The target was a DUF4258 domain-containing protein from Chloroflexota, possibly a single domain of it: MTWEEIKLQVSNEAKQLLEERHILEDEVRQVIHHAETEGEKLYLPDENRYLAKLGIGKATFYVEYSIEDGNYIVRSAYAHKAEIKG

The starting design was an antibody Fv, numbered sequentially along each chain: VH: EVQLVESGGGLVQPGGSLRLSCAASGYTFDVYFDNWVRQAPGKGLEWVGRILSVLDIKQYSGKFKGRFTISADTSKNTAYLQMNSLRAEDTAVYYCARAKFDIFSGLEVWGQGTLVTVSS VL: DIQMTQSPSSLSASVGDRVTITCRSSQSLLYSGGKNALEWYQQKPGKAPKLLIYKASTLESGVPSRFSGSGSGTDFTLTISSLQPEDFATYYCFQTYNGRSTFGQGTKVEIK

Predicted starting complex, target first:
């Protein structure tokens, strides 16, 4: 499975948040794909959600998501320009 | 370079409330968790909870969910612990500790702690 | 919550001794990438804890190389290869596997 094959569900609220924060849906797919293939995700038991990050280009992207019926529901995302080492 | 300073501790009666503050100064991580950890006199460390302020994600030990609330004001670089319905067993030194966001990162920066005494 | 059990609760040792402290979790702390969500902290009386080791075996910057961590899954060990006077303290393991972290009960290392 490639990151392009990640099935996102993005509500109108989430879509607006991504646009306001200059985050592309493809960046969200890459973060989720990395989290699911490498297992590098934090489980949030009260909400049954996951939190993950990935460096893409000059920024680190943070995504909060949940999983329903093979679809990945975008709950929130944040991007920060930083250099990632080690 | 990052310094954390807790404040707001003191003597309070059972059933009372207190709000602790954790003010950060100096260079800070881009994305971070602020944690609260307490230690009753002569006892071990106990994790209370944490907040990831940029996403407003809060997590609590099951023991404290419902009585204690964690919040933050990123414009003041300050995290808060609101403690309600205080009991004698809540008497402890309360520490704040900051970790950068990384699944495997530790509590790298600690404050010196603030004492909360719950006594009639 | 994941329970963390340390052994021993206390020990007495002399300067130069090799000291070993164990920590057991009630469930695996191992992520699929081969990393463990386990940390070790040192605390001296009246002071805040200090991070020694994270990811079970990675030394925090500035921590002396006489400290080492090992183990995976549910069983973890902190070793001090040659105990120094400044190492007399209480040591805690700490799990960060999911959204609710837990400390072990601590191990006090005292001068014999």
């Amino acid at each position: 499975m490639t990151w392009e094959e990640i099935k996102l569900q993005v509500s109108n609220e989430a879509k607006q948040l991504l646009e306001e924060r200059h985050i592309l849906e493809d960046e969200v797919r890459q973060v989720i794909h990395h989290a699911e293939t490498e297992g590098e995700k934090l489980y949030l038991p009260d909400e049954n959600r996951y939190l993950a990050k990935l460096g893409i280009g000059k920024a680190t992207f943070y995504v909060e998501y949940s999983i329903e019926d093979g679809n990945y529901i975008v709950r929130s995302a944040y991007a920060h320009k930083a250099e990632i080492k080690g | 370079e990052v310094q954390l300073v807790e404040s707001g501790g003191g003597l309070v009666q059972p059933g009372g409330s207190l709000r602790l503050s954790c003010a950060a100064s100096g260079y800070t991580f881009d994305v971070y968790f602020d944690n609260w950890v307490r230690q009753a006199p002569g006892k071990g460390l106990e994790w209370v909870g944490r907040i990831l302020s940029v996403l407003d994600i809060k997590q609590y030990s099951g023991k404290f969910k419902g009585r204690f609330t964690i919040s933050a004001d990123t414009s003041k670089n300050t995290a808060y612990l609101q403690m309600n319905s205080l009991r004698a067993e809540d008497t402890a030194v309360y520490y704040c500790a900051r970790a950068k966001f990384d699944i495997f990162s530790g509590l790298e920066v600690w404050g010196q702690g603030t004492l909360v005494t719950v006594s009639s | 919550d994941i329970q963390m059990t340390q052994s021993p609760s206390s020990l007495s040792a002399s300067v130069g001794d090799r000291v070993t402290i164990t920590c057991r979790s009630s469930q695996s702390l191992l992520y699929s990438g081969g990393k463990n969500a386990l940390e070790w902290y040192q605390q001296k009386p009246g002071k805040a804890p200090k991070l020694l080791i994270y990811k079970a075996s990675t030394l925090e910057s500035g921590v002396p190389s006489r400290f080492s961590g090992s183990g995976s899954g549910t069983d973890f060990t902190l070793t001090i290869s040659s105990l120094q006077p400044e190492d007399f303290a209480t040591y805690y393991c700490f799990q960060t596997y999911n959204g609710r972290s837990t400390f072990g009960q601590g191990t006090k290392v005292e001068i014999k």

All structures and outcomes described here were computed, and none was measured experimentally.

Trial 1 combined heavy D102E in CDR-H3 with light G33N in CDR-L1. Heavy Asp102 had formed a salt bridge with target Lys53, while light Gly33 had only grazed target Glu38. The predicted effect was positive, and both substitutions were kept. Heavy Glu102 preserved the salt bridge, and light Asn33 lay against target Gly39, hydrogen bonding to its backbone and to Glu40. These bonds may have outweighed interactions lost with target Asp46 and Tyr43, although neither substitution was tested alone.

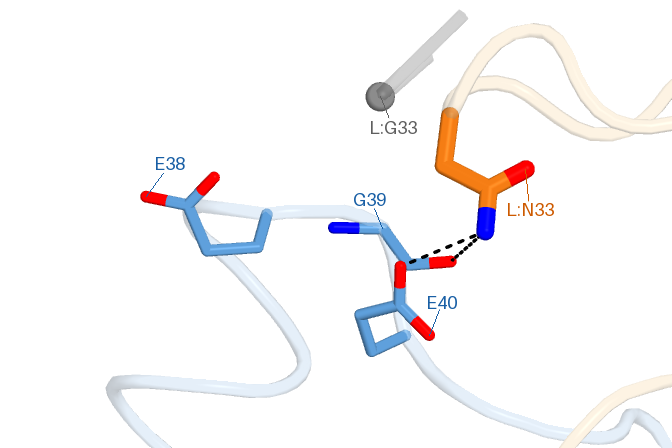
Light G33N beside target Glu38, Gly39 and Glu40, with the old side chain in gray, the new one in orange and target residues in blue. Throughout, dashed lines are the polar contacts of just the one model drawn; only those that persist from model to model count as bonds in the text.

Trial 2 introduced heavy F101E and I103L in CDR-H3. Heavy Phe101 had rested against target Leu51, Lys53 and Tyr62, and heavy Ile103 against target Glu40, Lys41 and Leu42. The modelled interaction became weaker than that of the best design so far, and the pair was dropped. In a shifted pose, heavy Glu101 retained only a backbone hydrogen bond to target Lys53, and heavy Leu103 reached only target Glu40. A carboxylate was probably a poor replacement for a ring on this largely nonpolar patch.

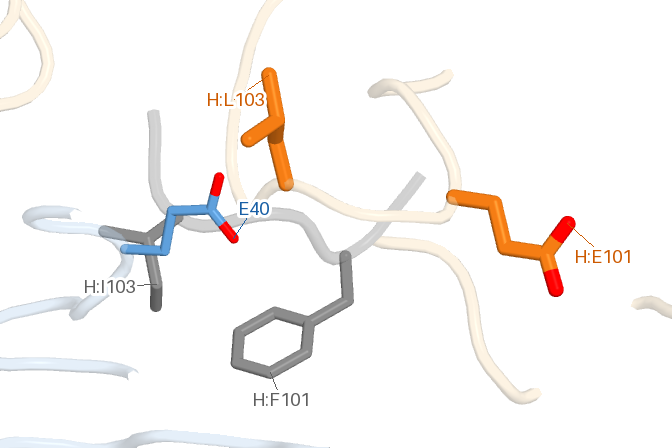
Heavy F101E and I103L near target Glu40, with the old binder superimposed on the new pose.

In trial 3, heavy Q59Y replaced a CDR-H2 glutamine that had made marginal contact with target Leu44. The variant came out far behind in the prediction and was discarded. Heavy Tyr59 did pack against that leucine, so the contacts did not explain the loss; the ring may have been too bulky for the site.

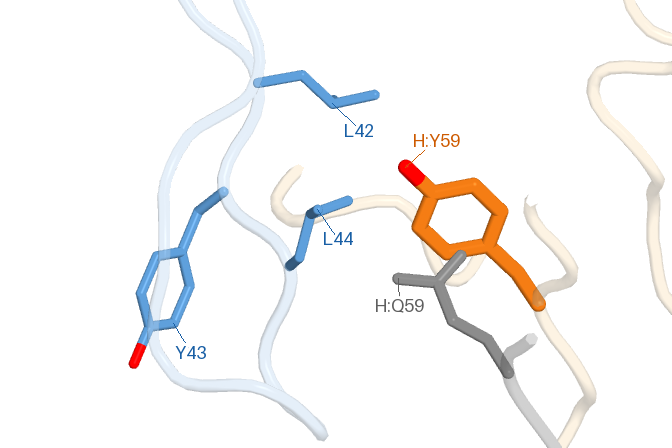
Heavy Q59Y with target Leu42, Tyr43 and Leu44.

Trial 4 paired heavy E102S with light G99L in CDR-L3. Heavy Glu102 had been salt-bridged to target Lys53, and light Gly99 had brushed target Tyr43. The predicted effect was strongly negative, and neither was kept. The variant could not be placed reliably on the target, leaving its contacts unknown. One possibility was that the light loop needed the small size or backbone freedom of glycine.

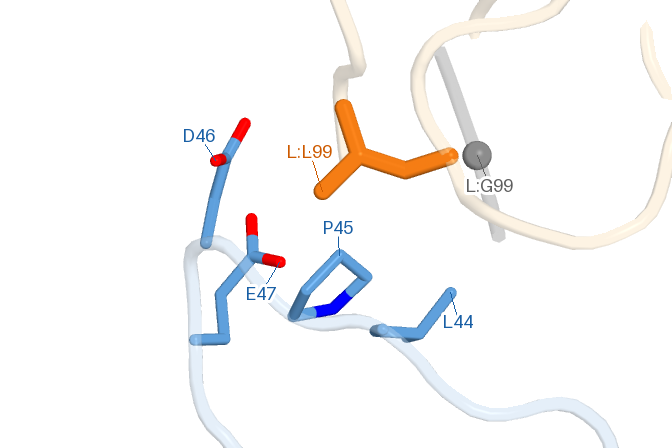
Light G99L near target Leu44, Pro45, Asp46 and Glu47, with the variant superimposed on the earlier design's pose.

Trial 5 tested heavy F29D in CDR-H1, where the phenylalanine had made no consistent target contact. The modelled interaction grew stronger, and the substitution was carried forward. Heavy Asp29 hydrogen bonded through its backbone to target His80, packed against Ala82 and bonded to the backbone of Glu83. Engaging this stretch apparently more than repaid the loss of contacts between heavy Asp30 and target His80, and of the salt bridge from heavy Glu102.

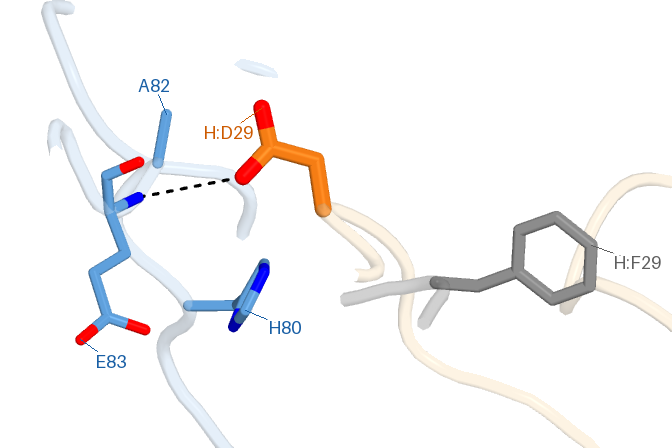
Heavy F29D with target His80, Ala82 and Glu83, with the old binder superimposed on the new pose.

Trial 6 brought together heavy D56N in CDR-H2 and heavy E102D, F104V and S105T in CDR-H3. Heavy Glu102 and Phe104 had lightly touched target Lys53 and Leu42, respectively, and the other two had no regular partner. This set came out ahead in the prediction and was adopted. Of the new residues, only heavy Asp102 stayed near the target, beside the similarly charged Glu40. The benefit may have been indirect, since heavy Gln59 now packed against target Leu44, and light Asn98 against target Tyr43.

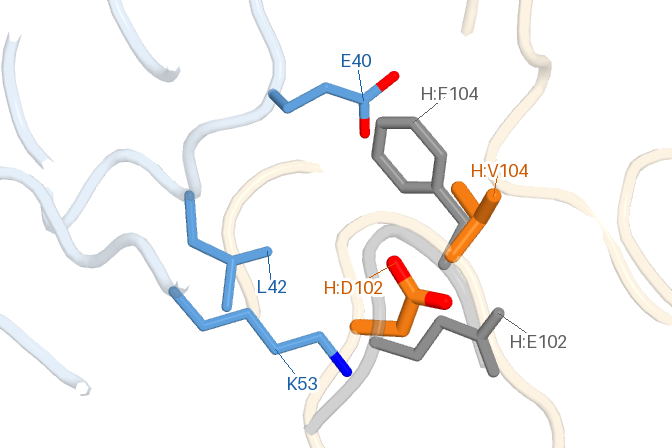
Heavy E102D and F104V with target Glu40, Leu42 and Lys53.

In trial 7, heavy L55D in CDR-H2 accompanied light N33R. Heavy Leu55 had lain on target Ser76 and Ala77, and light Asn33 had hydrogen bonded to target Glu40. The predicted effect was negative, so both were set aside. The pose moved, and heavy Asp55 bonded to target Ser76 but pressed against the acidic Glu64, while light Arg33 found no lasting partner. Charge repulsion and the lost light-chain bond were both plausible causes.

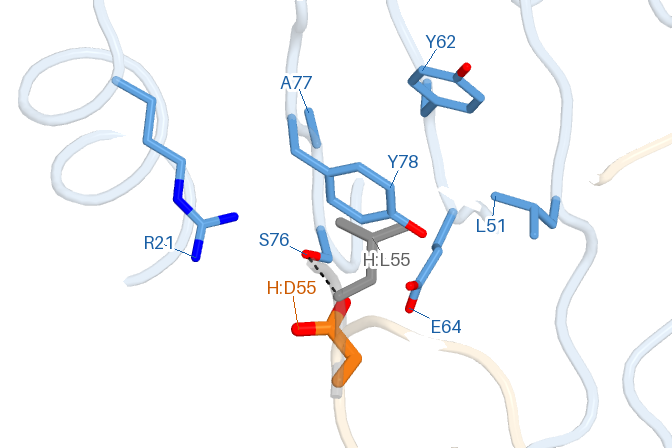
Heavy L55D among target residues including Glu64, Ser76, Ala77 and Tyr78.

Trial 8 changed the same residues, which contacted target Ser76, Ala77 and Glu40, through heavy L55A and light N33G. The modelled interaction became much weaker, and the variant was dropped. Heavy Ala55 contacted target Tyr78, light Gly33 merely skimmed target Glu38, and heavy Val31 and Ile57 each lost some packing. The smaller residues probably supplied too little nonpolar surface and no side-chain hydrogen bond.

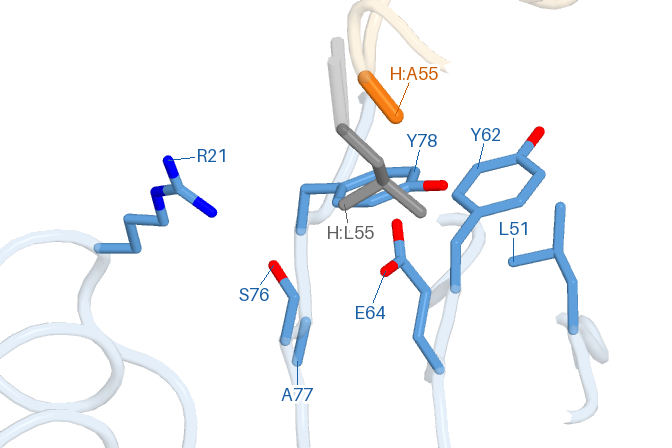
Heavy L55A among target residues including Ser76, Ala77 and Tyr78.

Trial 9 made heavy V31K in CDR-H1 and heavy I103V. The valine had nestled against target Tyr62, Tyr78 and His80, and the isoleucine against target Lys41 and Leu42. In the prediction the pair fell far behind the best design so far, and it was not retained. With the pose altered, heavy Val103 still covered target Glu40, Lys41 and Leu42, whereas heavy Lys31 scarcely reached target Tyr62. A long, charged side chain likely suited the aromatic cluster poorly, though its effect was not isolated.

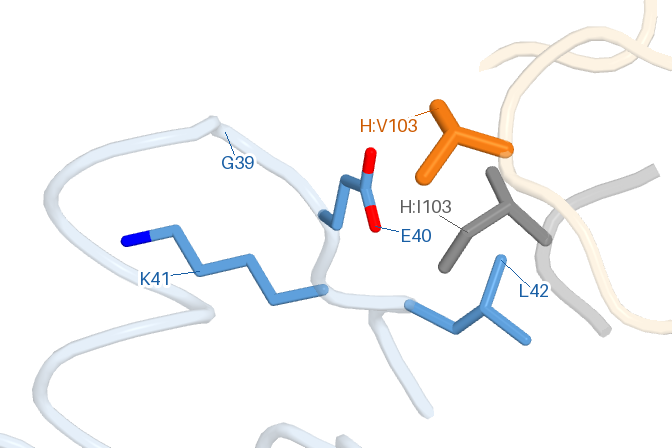
Heavy I103V with target Gly39, Glu40, Lys41 and Leu42.

Trial 10 examined heavy F101H alone. The phenylalanine had packed against target Leu42, Leu51, Ala52 and Tyr62, with its backbone bonded to Lys53. A large negative effect was predicted, and phenylalanine stayed. Heavy His101 held no persistent contact, and a restored salt bridge between heavy Asp102 and target Lys53 did not compensate. The patch seemed to need a large hydrophobic group, which the smaller, more polar imidazole could not provide.

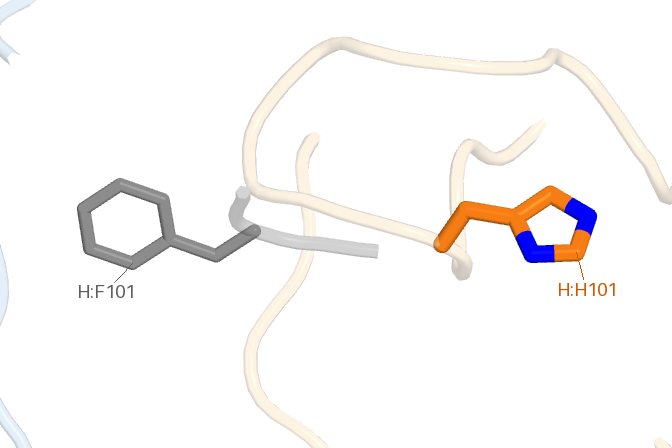
Heavy F101H, with the old binder superimposed on the new pose.

In trial 11, heavy Q59L replaced the glutamine lying against target Leu44. The modelled interaction was essentially unchanged, and glutamine was retained. Heavy Leu59 made the same contact, suggesting that this site accepted a medium-sized side chain of either polarity more readily than tyrosine.

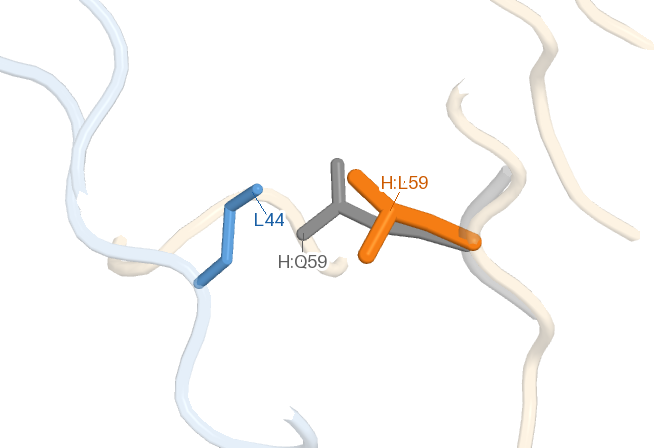
Heavy Q59L beside target Leu44.

Trial 12 combined heavy D30Y in CDR-H1 with heavy V54L in CDR-H2. The aspartate had grazed target His80, and the valine had leaned on target Tyr78. The variant came out behind in the prediction and was discarded. Heavy Tyr30 and Leu54 reproduced the earlier contacts, which left the decline unexplained; their extra bulk brought no new partners.

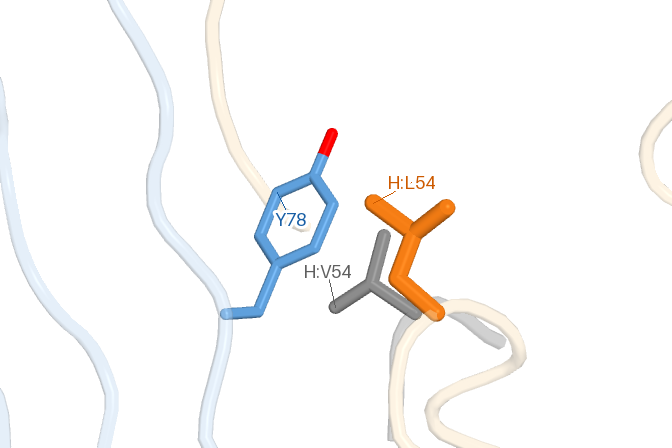
Heavy V54L beside target Tyr78.

Trial 13 joined heavy V54D to light N98I in CDR-L3, replacing residues that had rested on target Tyr78 and Tyr43, respectively. The modelled interaction weakened greatly, and neither substitution was kept. Light Ile98 stayed on its tyrosine, but heavy Asp54 left target Tyr78 and only brushed His80. Heavy Val31 also lost that ring. Poorer nonpolar coverage there probably outweighed new polar bonds from heavy Asp30 to target Lys53 and Tyr62.

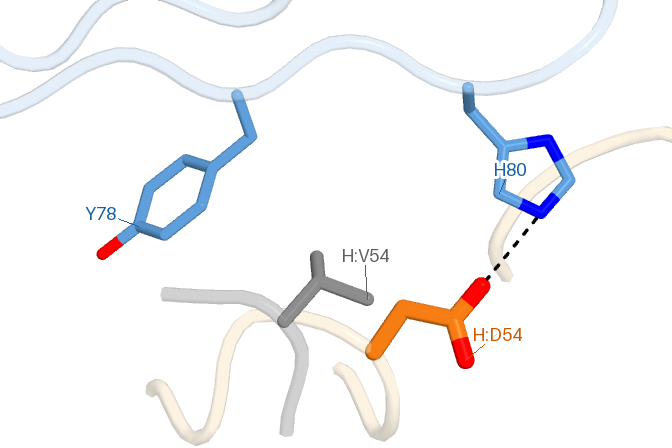
Heavy V54D with target Tyr78 and His80.

Trial 14 introduced heavy D29N and V31T. The backbone of heavy Asp29 had bonded to target His80, and heavy Val31 had contacted target Tyr62, Tyr78 and His80. The predicted effect was negative, and the pair was dropped. Heavy Asn29 preserved the backbone bond, while heavy Thr31 engaged only target Tyr62, through packing and a hydrogen bond. That bond may have been a poor exchange for the broader nonpolar contact of valine.

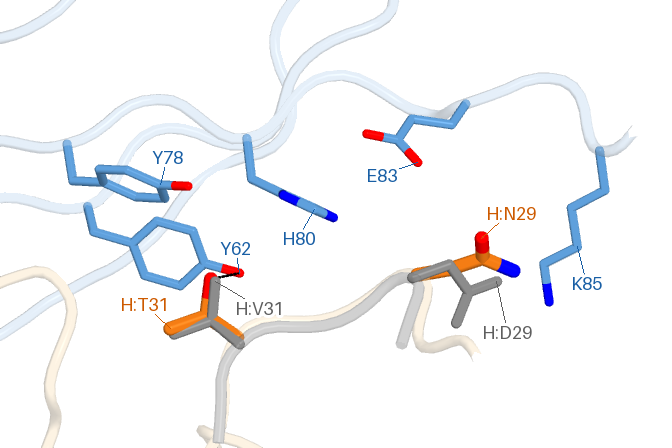
Heavy V31T and D29N with target Tyr62, Tyr78, His80, Glu83 and Lys85.

In trial 15, heavy D30S replaced an aspartate in glancing contact with target His80. It came out about level in the prediction and was not adopted. Heavy Ser30 touched the histidine just as lightly, implying that the charge here mattered little in this design.

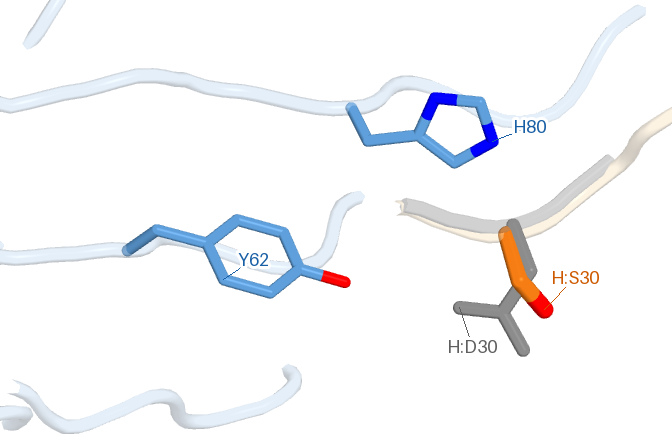
Heavy D30S with target Tyr62 and His80.

Trial 16 comprised heavy I57Y, Q59N and F101V with light N33R. In CDR-H2, heavy Ile57 had spanned target Leu44, Leu51 and Glu64, and heavy Gln59 had shared target Leu44. Heavy Phe101 had covered the patch around target Leu51, and light Asn33 had bonded to target Glu40. The modelled interaction was far weaker, and the set was discarded. Heavy Tyr57 kept only target Leu44, heavy Asn59 grazed target Asp46, and heavy Val101 retained just target Tyr62 and the backbone bond to Lys53. Light Arg33 again lacked a partner. Reduced hydrophobic packing was a likely cause, but no single substitution could be blamed.

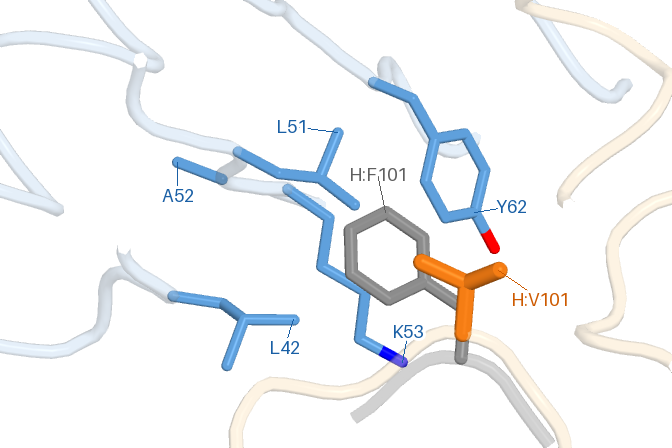
Heavy F101V with target Leu42, Leu51, Ala52, Lys53 and Tyr62.

Trial 17 made light T96D and N98R in CDR-L3. The threonine had no stable target contact, and the asparagine had lain against target Tyr43. The predicted effect was positive, and both were carried forward. Light Arg98 remained on that tyrosine, and light Asp96 made no consistent contact. Heavy Gln59 gained a hydrogen bond to the backbone of target Tyr43 and light Arg100 settled against target Pro45, although heavy Ile103 lost target Leu42. Together the substitutions may have seated the binder better along this segment.

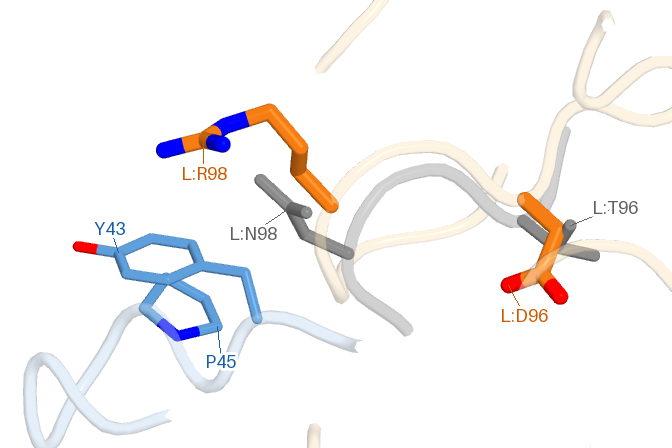
Light N98R and T96D with target Tyr43 and Pro45.

Trial 18 paired heavy D30E with light S101N in CDR-L3. The aspartate had skimmed target His80, and the serine had no regular partner. The predicted effect was roughly neutral, so the best design so far stood. Neither new residue engaged the target steadily, which suggested that both positions were peripheral, though heavy Ile103 regained target Leu42.

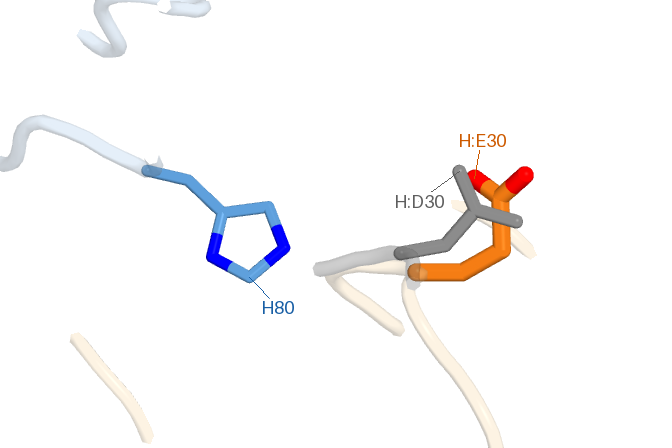
Heavy D30E near target His80.

The best design overall was that of trial 17, which came out far ahead of the starting design in the prediction and had a confidently modelled interface. It carried heavy F29D, D56N, F104V and S105T and light G33N, T96D and N98R, with heavy position 102 returned to aspartate.

Its sequence was: VH: EVQLVESGGGLVQPGGSLRLSCAASGYTDDVYFDNWVRQAPGKGLEWVGRILSVLNIKQYSGKFKGRFTISADTSKNTAYLQMNSLRAEDTAVYYCARAKFDIVTGLEVWGQGTLVTVSS VL: DIQMTQSPSSLSASVGDRVTITCRSSQSLLYSNGKNALEWYQQKPGKAPKLLIYKASTLESGVPSRFSGSGSGTDFTLTISSLQPEDFATYYCFQDYRGRSTFGQGTKVEIK

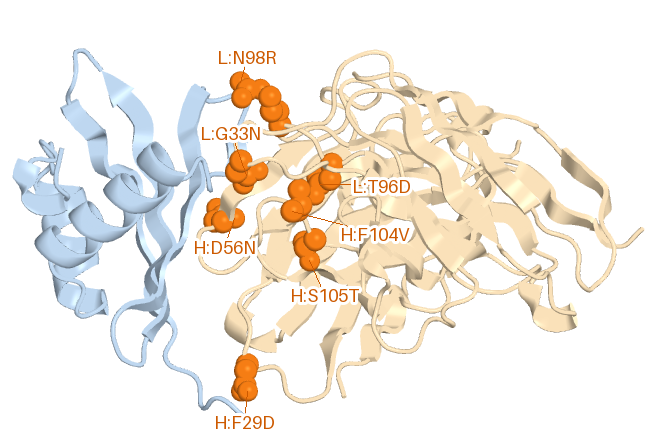
The whole final complex, with the target in pale blue, the binder in pale orange and side chains that differ from the start as orange spheres.

Overall, the predictions favored a hydrophobic heavy-chain surface laid across the target's strands. The clearest requirement was heavy Phe101, on target Leu42, Leu51, Ala52, Lys53 and Tyr62, where even histidine was a poor substitute. Evidence from combined substitutions also favored aliphatic residues around it: heavy Val31 on target Tyr62 and His80, heavy Val54 and Leu55 around target Tyr78, and heavy Ile57 on target Leu44 and Leu51. Heavy Phe33 on target Leu42 was never varied.

At the edges, the predictions favored short polar side chains, with heavy Asp29 near target His80 and Ala82 and, less certainly, light Asn33 at target Glu40. Light Arg98 on target Tyr43 was favored together with light Asp96. Light Lys35 and Arg100 supplied untested salt bridges to target Glu40 and Asp46, whereas a bridge to target Lys53 appeared dispensable. Heavy position 59 accepted glutamine or leucine, and heavy position 30 tolerated serine or glutamate. The predictions argued against tyrosine at heavy 59 and against variants that put charged, polar or smaller residues in the hydrophobic center, and they gave some reason to leave light Gly99 small.